Scientist: An arginine on the target pairs with an aspartate in the nanobody's CDR1, beside a largely hydrophobic patch. The target is a putative XRE-type DNA-binding protein from Longimicrobium.

Target sequence: MIGHVTPADANIFADLGFEPIEAASLFLRSQLMRELVVIMRQRELKQQEAAALFGVSQPRVSELKRGKIDSFTIDSLVNMLAHAGMEVRVSLKKADEPRVVAPEVEEEWPEPEHALG

Starting nanobody: QVKLEESGGGLVQAGGSLRLSCAASGRTLSDYAAGWFRQTPGKERELVAAILPGSDTTHYADSVKGRFTISRDNAKSTVYLQMNSLKPEDTAVYYCAAFDVLDGAEYWGPGTQVTVSS

Modelled complex:
């Protein structure tokens, strides 16, 4: 099977069978981690520069890039975003929806650059 | 970008053991959440076990807790499912999957048959 991208609003941790409460926490953390990685890409930061910007050590940036989600709390991710000048805003939706409220940043990570292969 | 291939399936008597392997090419599996899923004809695919990226954090379906163990060997880019105390109801096609938890990309292997005879 060739890989495919899960829609950005789908909670892959629910698909992996995590309990709903844990899956929601993991999903929020993954969203915040993605925003930090987007900042690093857009500003073309090396890991040491990102560490200085986010107010953390360089090994922490390595963990972020590697998706080591269980090493991060929501508090720590919000603090890193705040150091980078980002304001985190929160909205709530009824718990029976499978996705987070509409994405605030629309960036397509892995994307073919040209239609002809 | 990641290609997965399962091995280790086959026929085994109830009470027996099997070890499934999932080899990745392209990138190491340590940066991905990995999971084993299974499916029987006419039923939806169900999670068996999952392991989060770069960690020891694992999750198991209730039906396999205490009998199955997921693990990974980062040096070999391989994820394992050790299946002990097998039951006829464990008979299924087993799929390995890898998930990029940051962007949601998922990759699936072609599956391997496990058949447990009573």
């Amino acid at each position: 099977m060739i890989g495919h991208v899960t829609p950005a609003d789908a909670n892959i941790f629910a698909d992996l069978g995590f309990e709903p409460i844990e899956a929601a926490s993991l999903f929020l953390r993954s969203q915040l981690m993605r925003e930090l990685v987007v900042i690093m890409r857009q500003r073309e930061l090396k890991q040491q520069e990102a560490a200085a910007l986010f107010g953390v050590s360089q090994p922490r940036v390595s963990e972020l890039k590697r998706g080591k989600i269980d090493s991060f709390t929501i508090d720590s991710l919000v603090n890193m975003l705040a150091h980078a000048g980002m304001e985190v805003r929160v909205s709530l939706k009824k718990a029976d929806e499978p996705r987070v409220v509409a994405p605030e940043v629309e960036e397509e990570w892995p994307e073919p650059e040209h239609a002809l292969g | 970008q990641v290609k997965l291939e399962e091995s280790g399936g086959g026929l085994v008597q109830a009470g027996g053991s099997l070890r499934l392997s999932c080899a990745a090419s392209g990138r190491t599996l340590s940066d991905y959440a990995a999971g084993w899923f299974r499916q029987t004809p006419g039923k939806e695919r169900e999670l068996v076990a999952a392991i989060l990226p770069g960690s020891d954090t694992t999750h198991y379906a209730d039906s396999v807790k205490g009998r199955f163990t997921i693990s990974r060997d980062n040096a070999k880019s391989t994820v394992y499912l050790q299946m002990n105390s097998l039951k006829p109801e464990d008979t299924a096609v087993y799929y390995c999957a890898a998930f990029d938890v940051l962007d949601g990309a998922e990759y699936w292997g072609p599956g391997t048959q496990v058949t447990v005879s009573s």

Colleague: Every structure and outcome here is computed, not measured. Numbering runs sequentially along each chain, not by an antibody scheme. Mutations are always in the binder, and the template is the best design so far.

Scientist: In CDR2, Leu52 rests on target Phe13 and Phe18, Gly54 grazes Lys68, and Ser55 hydrogen-bonds to Asp70. Does Leu52Tyr+Gly54Leu+Ser55Tyr improve predicted binding, or is it a liability?

Colleague: It's a major liability. No reliable pose emerges. Three larger side chains may crowd the loop, though none can be singled out.

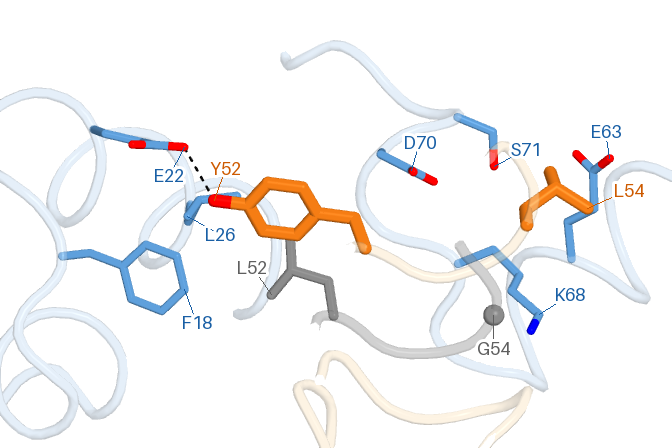
Leu52Tyr and Gly54Leu near target Phe18, Lys68 and Asp70, with old side chains gray, new ones orange and target residues blue. Dashes in these pictures mark polar contacts in a single prediction; the text follows the consensus of the predictions, so the two can differ.

Scientist: Ala33 skims target Leu16, Asp100 skims Ile12, and Ala105 skims His4 and Val5. Should I expect Ala33Asn+Asp100Leu+Ala105Gly to boost binding?

Colleague: No, expect a steep decline, again without a credible pose. Such faint contacts don't explain it.

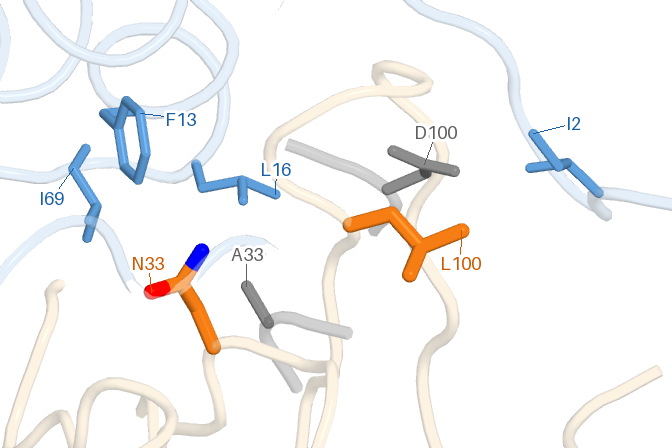
Ala33Asn and Asp100Leu near target Phe13, Leu16 and Ile69.

Scientist: Val101 in CDR3 sits against target Ile12 and Phe13. Is Val101Phe predicted to bind more strongly, more weakly or the same?

Colleague: More weakly. The ring lies on target Met33 and Gly67 instead, and binder Gly104 and Glu106 lose backbone pairing with the target's N-terminal stretch. Extra bulk probably displaces the loop.

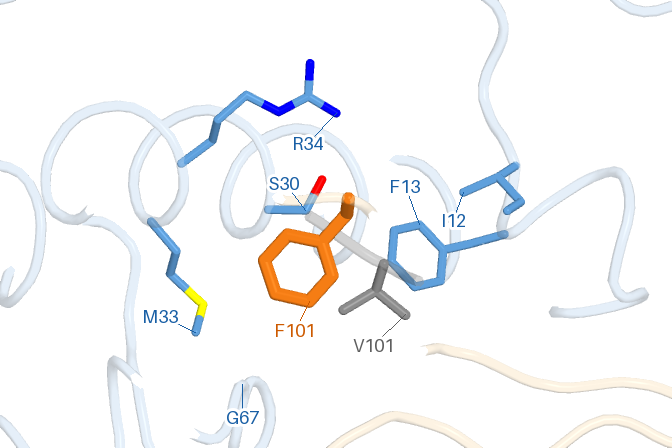
Val101Phe among target Ile12, Phe13, Met33 and Gly67.

Scientist: Leu52 covers the two target phenylalanines, Phe99 meets Leu16, and Glu106 hydrogen-bonds to His4 and Thr6. Does Leu52Ser+Phe99Leu+Glu106Ser gain or lose modelled affinity?

Colleague: It loses affinity, and its pose is uncertain. Shrinking all three plausibly removes too much packing.

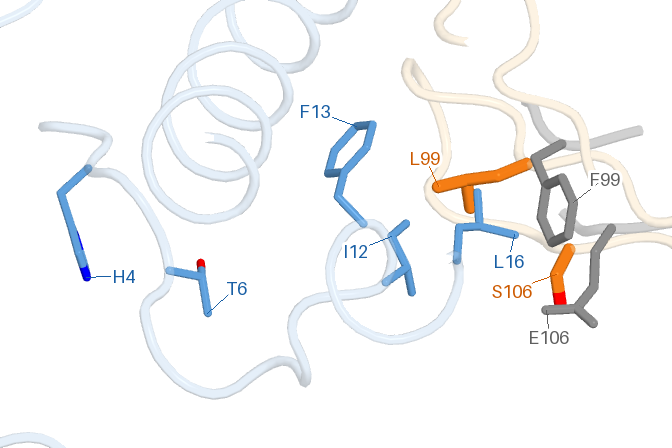
Glu106Ser and Phe99Leu near target His4, Thr6 and Leu16.

Scientist: Asp31 forms the salt bridge with target Arg66, Ala50 touches Leu16, and Val101 touches Ile12 and Phe13. True or false: Asp31Thr+Ala50Tyr+Val101His weakens predicted binding.

Colleague: True. Tyr50 hydrogen-bonds to target Glu22 and His101 to Ser30, but the salt bridge disappears and the binder shifts, pulling Leu52 off Phe13. The new bonds apparently don't compensate.

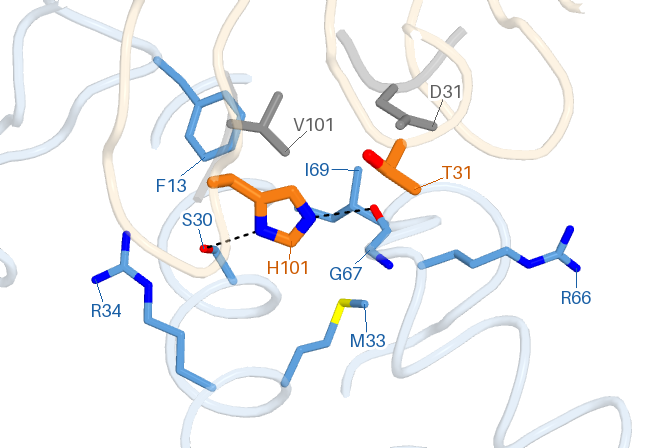
Val101His and Asp31Thr near target Phe13, Ser30 and Arg66.

Scientist: Gly54 brushes target Lys68, Asp103 brushes Thr6 and Arg34, and Gly104's backbone bonds to Thr6. Does Gly54Asn+Asp103Thr+Gly104Lys raise, lower or preserve computed binding?

Colleague: It raises it and becomes the template. Asn54 hydrogen-bonds to target Arg66's side chain and backbone, and Lys104 to Ala8's backbone, while Glu106 releases His4. The new bonds may help, but this trial can't divide the credit.

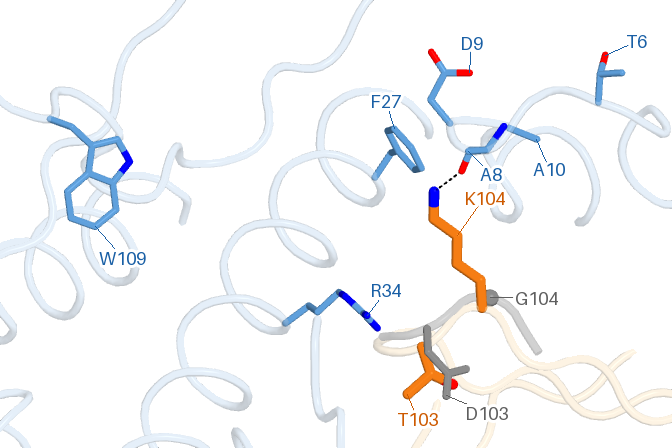
Gly104Lys and Asp103Thr near target Thr6, Ala8 and Arg34.

Scientist: Phe99 lies against target Leu16. Is Phe99Leu alone a predicted improvement or a liability?

Colleague: A liability. Leucine still reaches Leu16, but presumably fills the space less well than the broad ring.

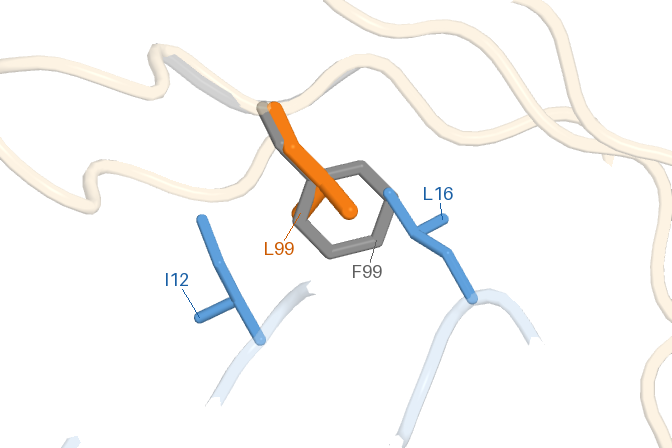
Phe99Leu beside target Ile12 and Leu16.

Scientist: Ala34 in CDR1 makes no lasting contact with the target. Should I expect a boost from Ala34Val?

Colleague: Yes, a boost is likely, and the template takes it on. Valine makes no lasting contact either, so the interface offers no explanation. It might steady the loop from within.

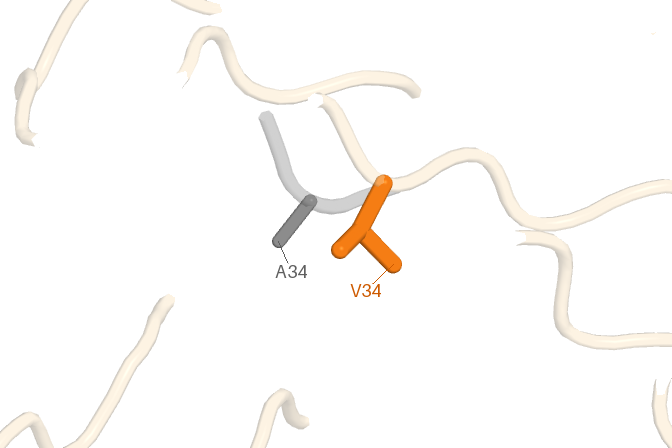
Ala34Val, with no target residue close enough to draw.

Scientist: Asn54 hydrogen-bonds to target Arg66 and Lys68. Where do the predictions put Asn54Val: stronger, weaker or unchanged?

Colleague: Weaker. Valine touches both residues but makes none of those bonds, which suggests that the polar amide matters here.

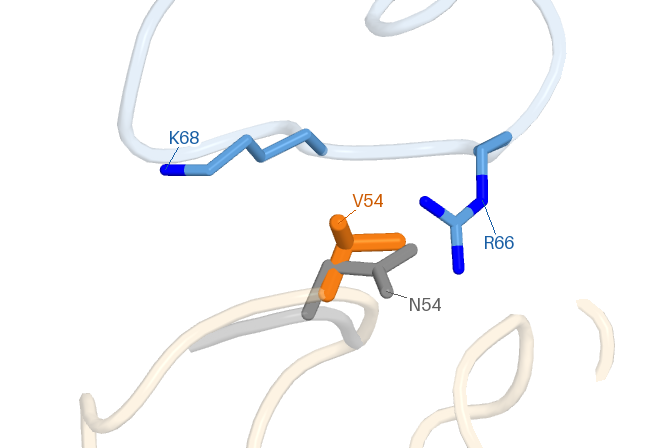
Asn54Val beside target Arg66 and Lys68.

Scientist: Leu52 now nestles against target Phe13, Phe18 and Leu26. Is Leu52Gln expected to gain or lose affinity?

Colleague: It loses a great deal. Glutamine only skirts the patch, and binder Val101 slips off target Ile12. An amide probably pays to shed water here and gets little back.

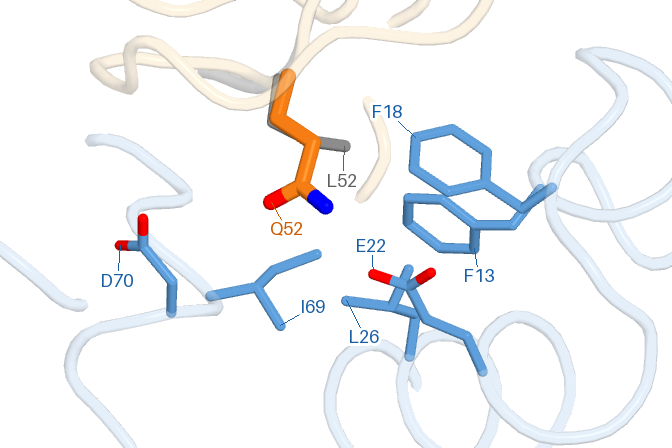
Leu52Gln among target Phe13, Phe18 and Leu26.

Scientist: His59 lies on target Gly17 and Phe18, hydrogen-bonding to Gly17's backbone. True or false: His59Ser makes a weaker binder in the model.

Colleague: False, it becomes stronger, so serine joins the template. It keeps the packing and bonds to target Leu16's backbone instead. A short hydroxyl side chain may fit this helix end more comfortably.

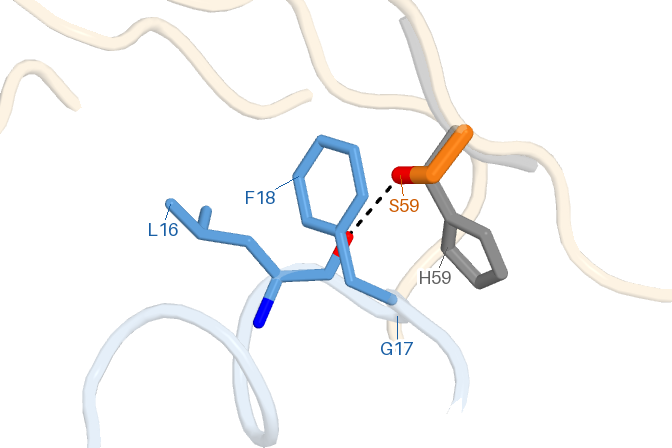
His59Ser beside target Leu16, Gly17 and Phe18.

Scientist: Glu106 no longer has a steady partner on the target. Does Glu106Asp raise, lower or preserve predicted binding?

Colleague: It preserves it, and the template stays. Aspartate keeps the charge and merely grazes target His4 and Thr6, so little seems at stake.

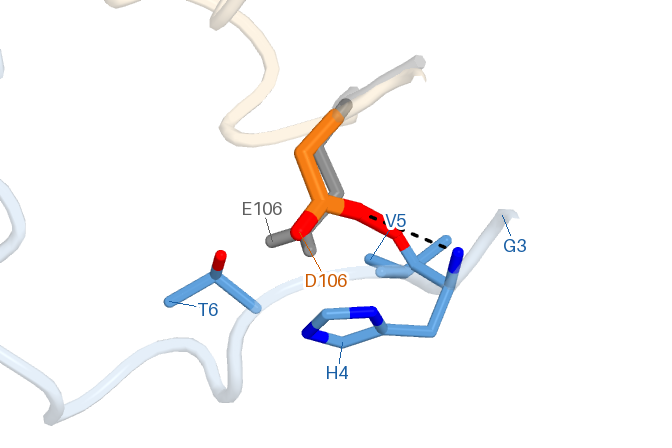
Glu106Asp near target His4 and Thr6.

Scientist: Asp31 pairs with target Arg66, Pro53 rests on Gly67, and Ser59 bonds to Leu16. Would Asp31Pro+Pro53Val+Ser59His help or hurt modelled binding?

Colleague: It hurts badly. Val53 reaches target Lys68 and His59 returns to Gly17's backbone, but the salt bridge goes and binder Asn54 also lets go of Arg66. Losing both grips probably adds to the cost of undoing Ser59.

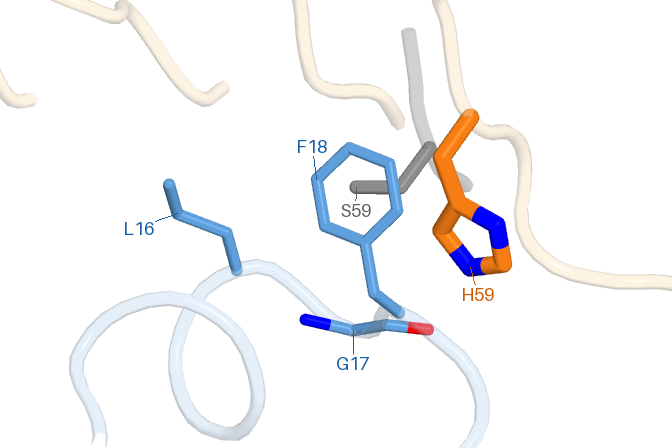
Ser59His beside target Leu16, Gly17 and Phe18.

Scientist: Leu102 leans on target Met33. Should I expect Leu102Pro to strengthen binding?

Colleague: No, expect a sharp drop. Proline meets target Val37 and Gly67 rather than Met33, and binder Val101 leaves Ile12. Its rigid backbone may distort CDR3.

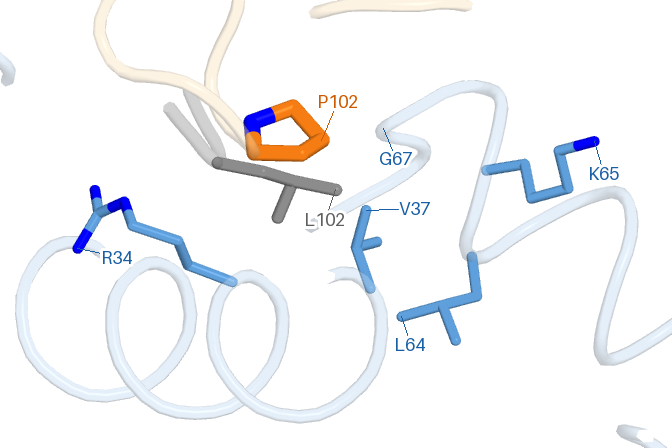
Leu102Pro near target Val37 and Gly67, with the old binder laid onto the new pose.

Scientist: From the same leucine on target Met33, sort Leu102Ile by predicted binding: stronger, weaker or no change.

Colleague: No real change, so leucine stays. Isoleucine keeps target Met33 and adds Arg34 and Val37, apparently an equivalent hydrophobic fit.

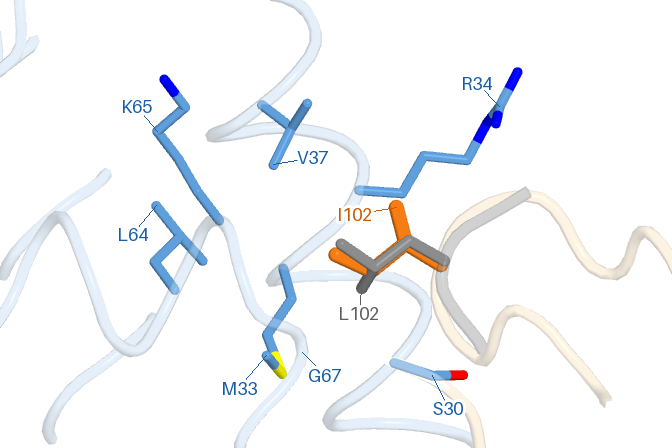
Leu102Ile against target Met33, Arg34 and Val37.

Scientist: Phe99 contacts target Leu16, Leu102 contacts Met33, and Glu106 is free. Does Phe99Leu+Leu102Val+Glu106Asn gain or lose computed affinity?

Colleague: It loses affinity. Val102 retains target Met33 and Asn106 hardly engages, while Leu99 moves to Ile12, which binder Val101 leaves. Phe99Leu is unfavorable alone and could account for the loss.

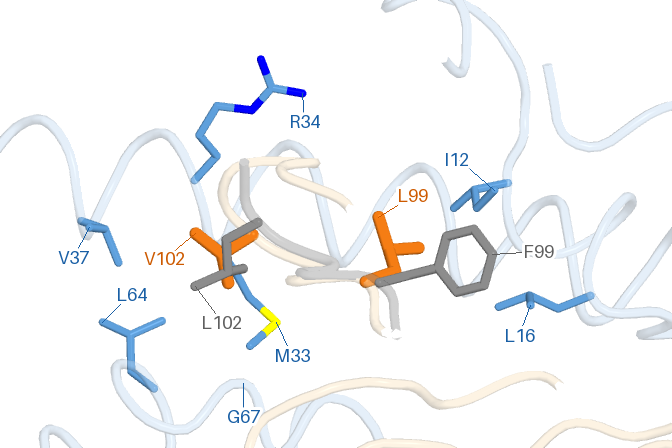
Leu102Val and Phe99Leu near target Ile12, Leu16 and Met33.

Scientist: Lys104 now only brushes target Asp9, Ala10 and Phe27. True or false: Lys104Arg weakens predicted binding.

Colleague: False; it barely shifts, and lysine stays. Arg104 hydrogen-bonds to the backbone of target Thr6 and Ala8 and lies on Phe27. Contacts at this edge may simply be worth little.

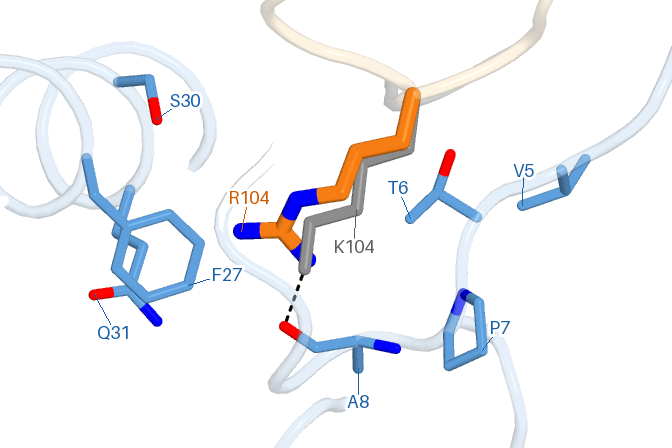
Lys104Arg near target Thr6, Ala8 and Phe27.

Scientist: Which design comes out best overall?

Colleague: The one carrying Ala34Val+Gly54Asn+His59Ser+Asp103Thr+Gly104Lys. It is predicted to bind far better than the start, with a confidently modelled interface.

Final nanobody: QVKLEESGGGLVQAGGSLRLSCAASGRTLSDYAVGWFRQTPGKERELVAAILPNSDTTSYADSVKGRFTISRDNAKSTVYLQMNSLKPEDTAVYYCAAFDVLTKAEYWGPGTQVTVSS

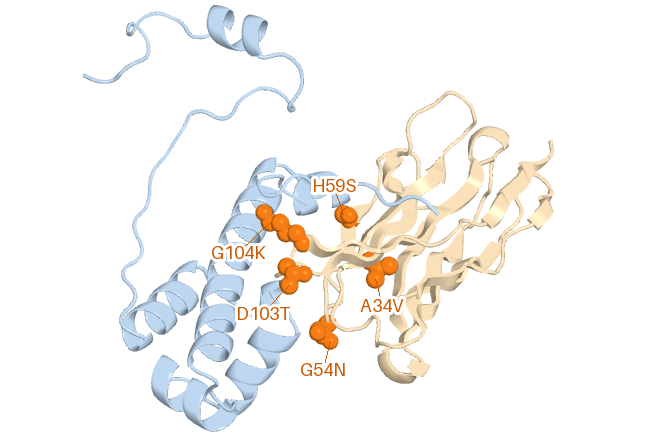
The final complex, with the target pale blue, the binder pale orange and side chains that differ from the start as orange spheres.

Scientist: What does this target want from a binder?

Colleague: The predictions favor a well-fitted hydrophobic center: Leu52 on target Phe13, Phe18 and Leu26, aromatic Phe99 on Leu16, compact Val101 on Ile12 and Phe13, and leucine or isoleucine at 102 on Met33.

Around it they favor polar partners: Asn54 at target Arg66 and a small Ser59 at Leu16's backbone. The best design also keeps Asp31 on Arg66, and Ser55 and Thr57 on Asp70, though none of these is tested alone. Binder Val34 appears to help indirectly, while positions 104 and 106 accept swaps that keep their charge.

They argue against a polar residue at 52, a smaller one at 99, a ring at 101, proline at 102 and giving up the bonds to target Arg66. Extra contacts alone don't promise better predicted binding.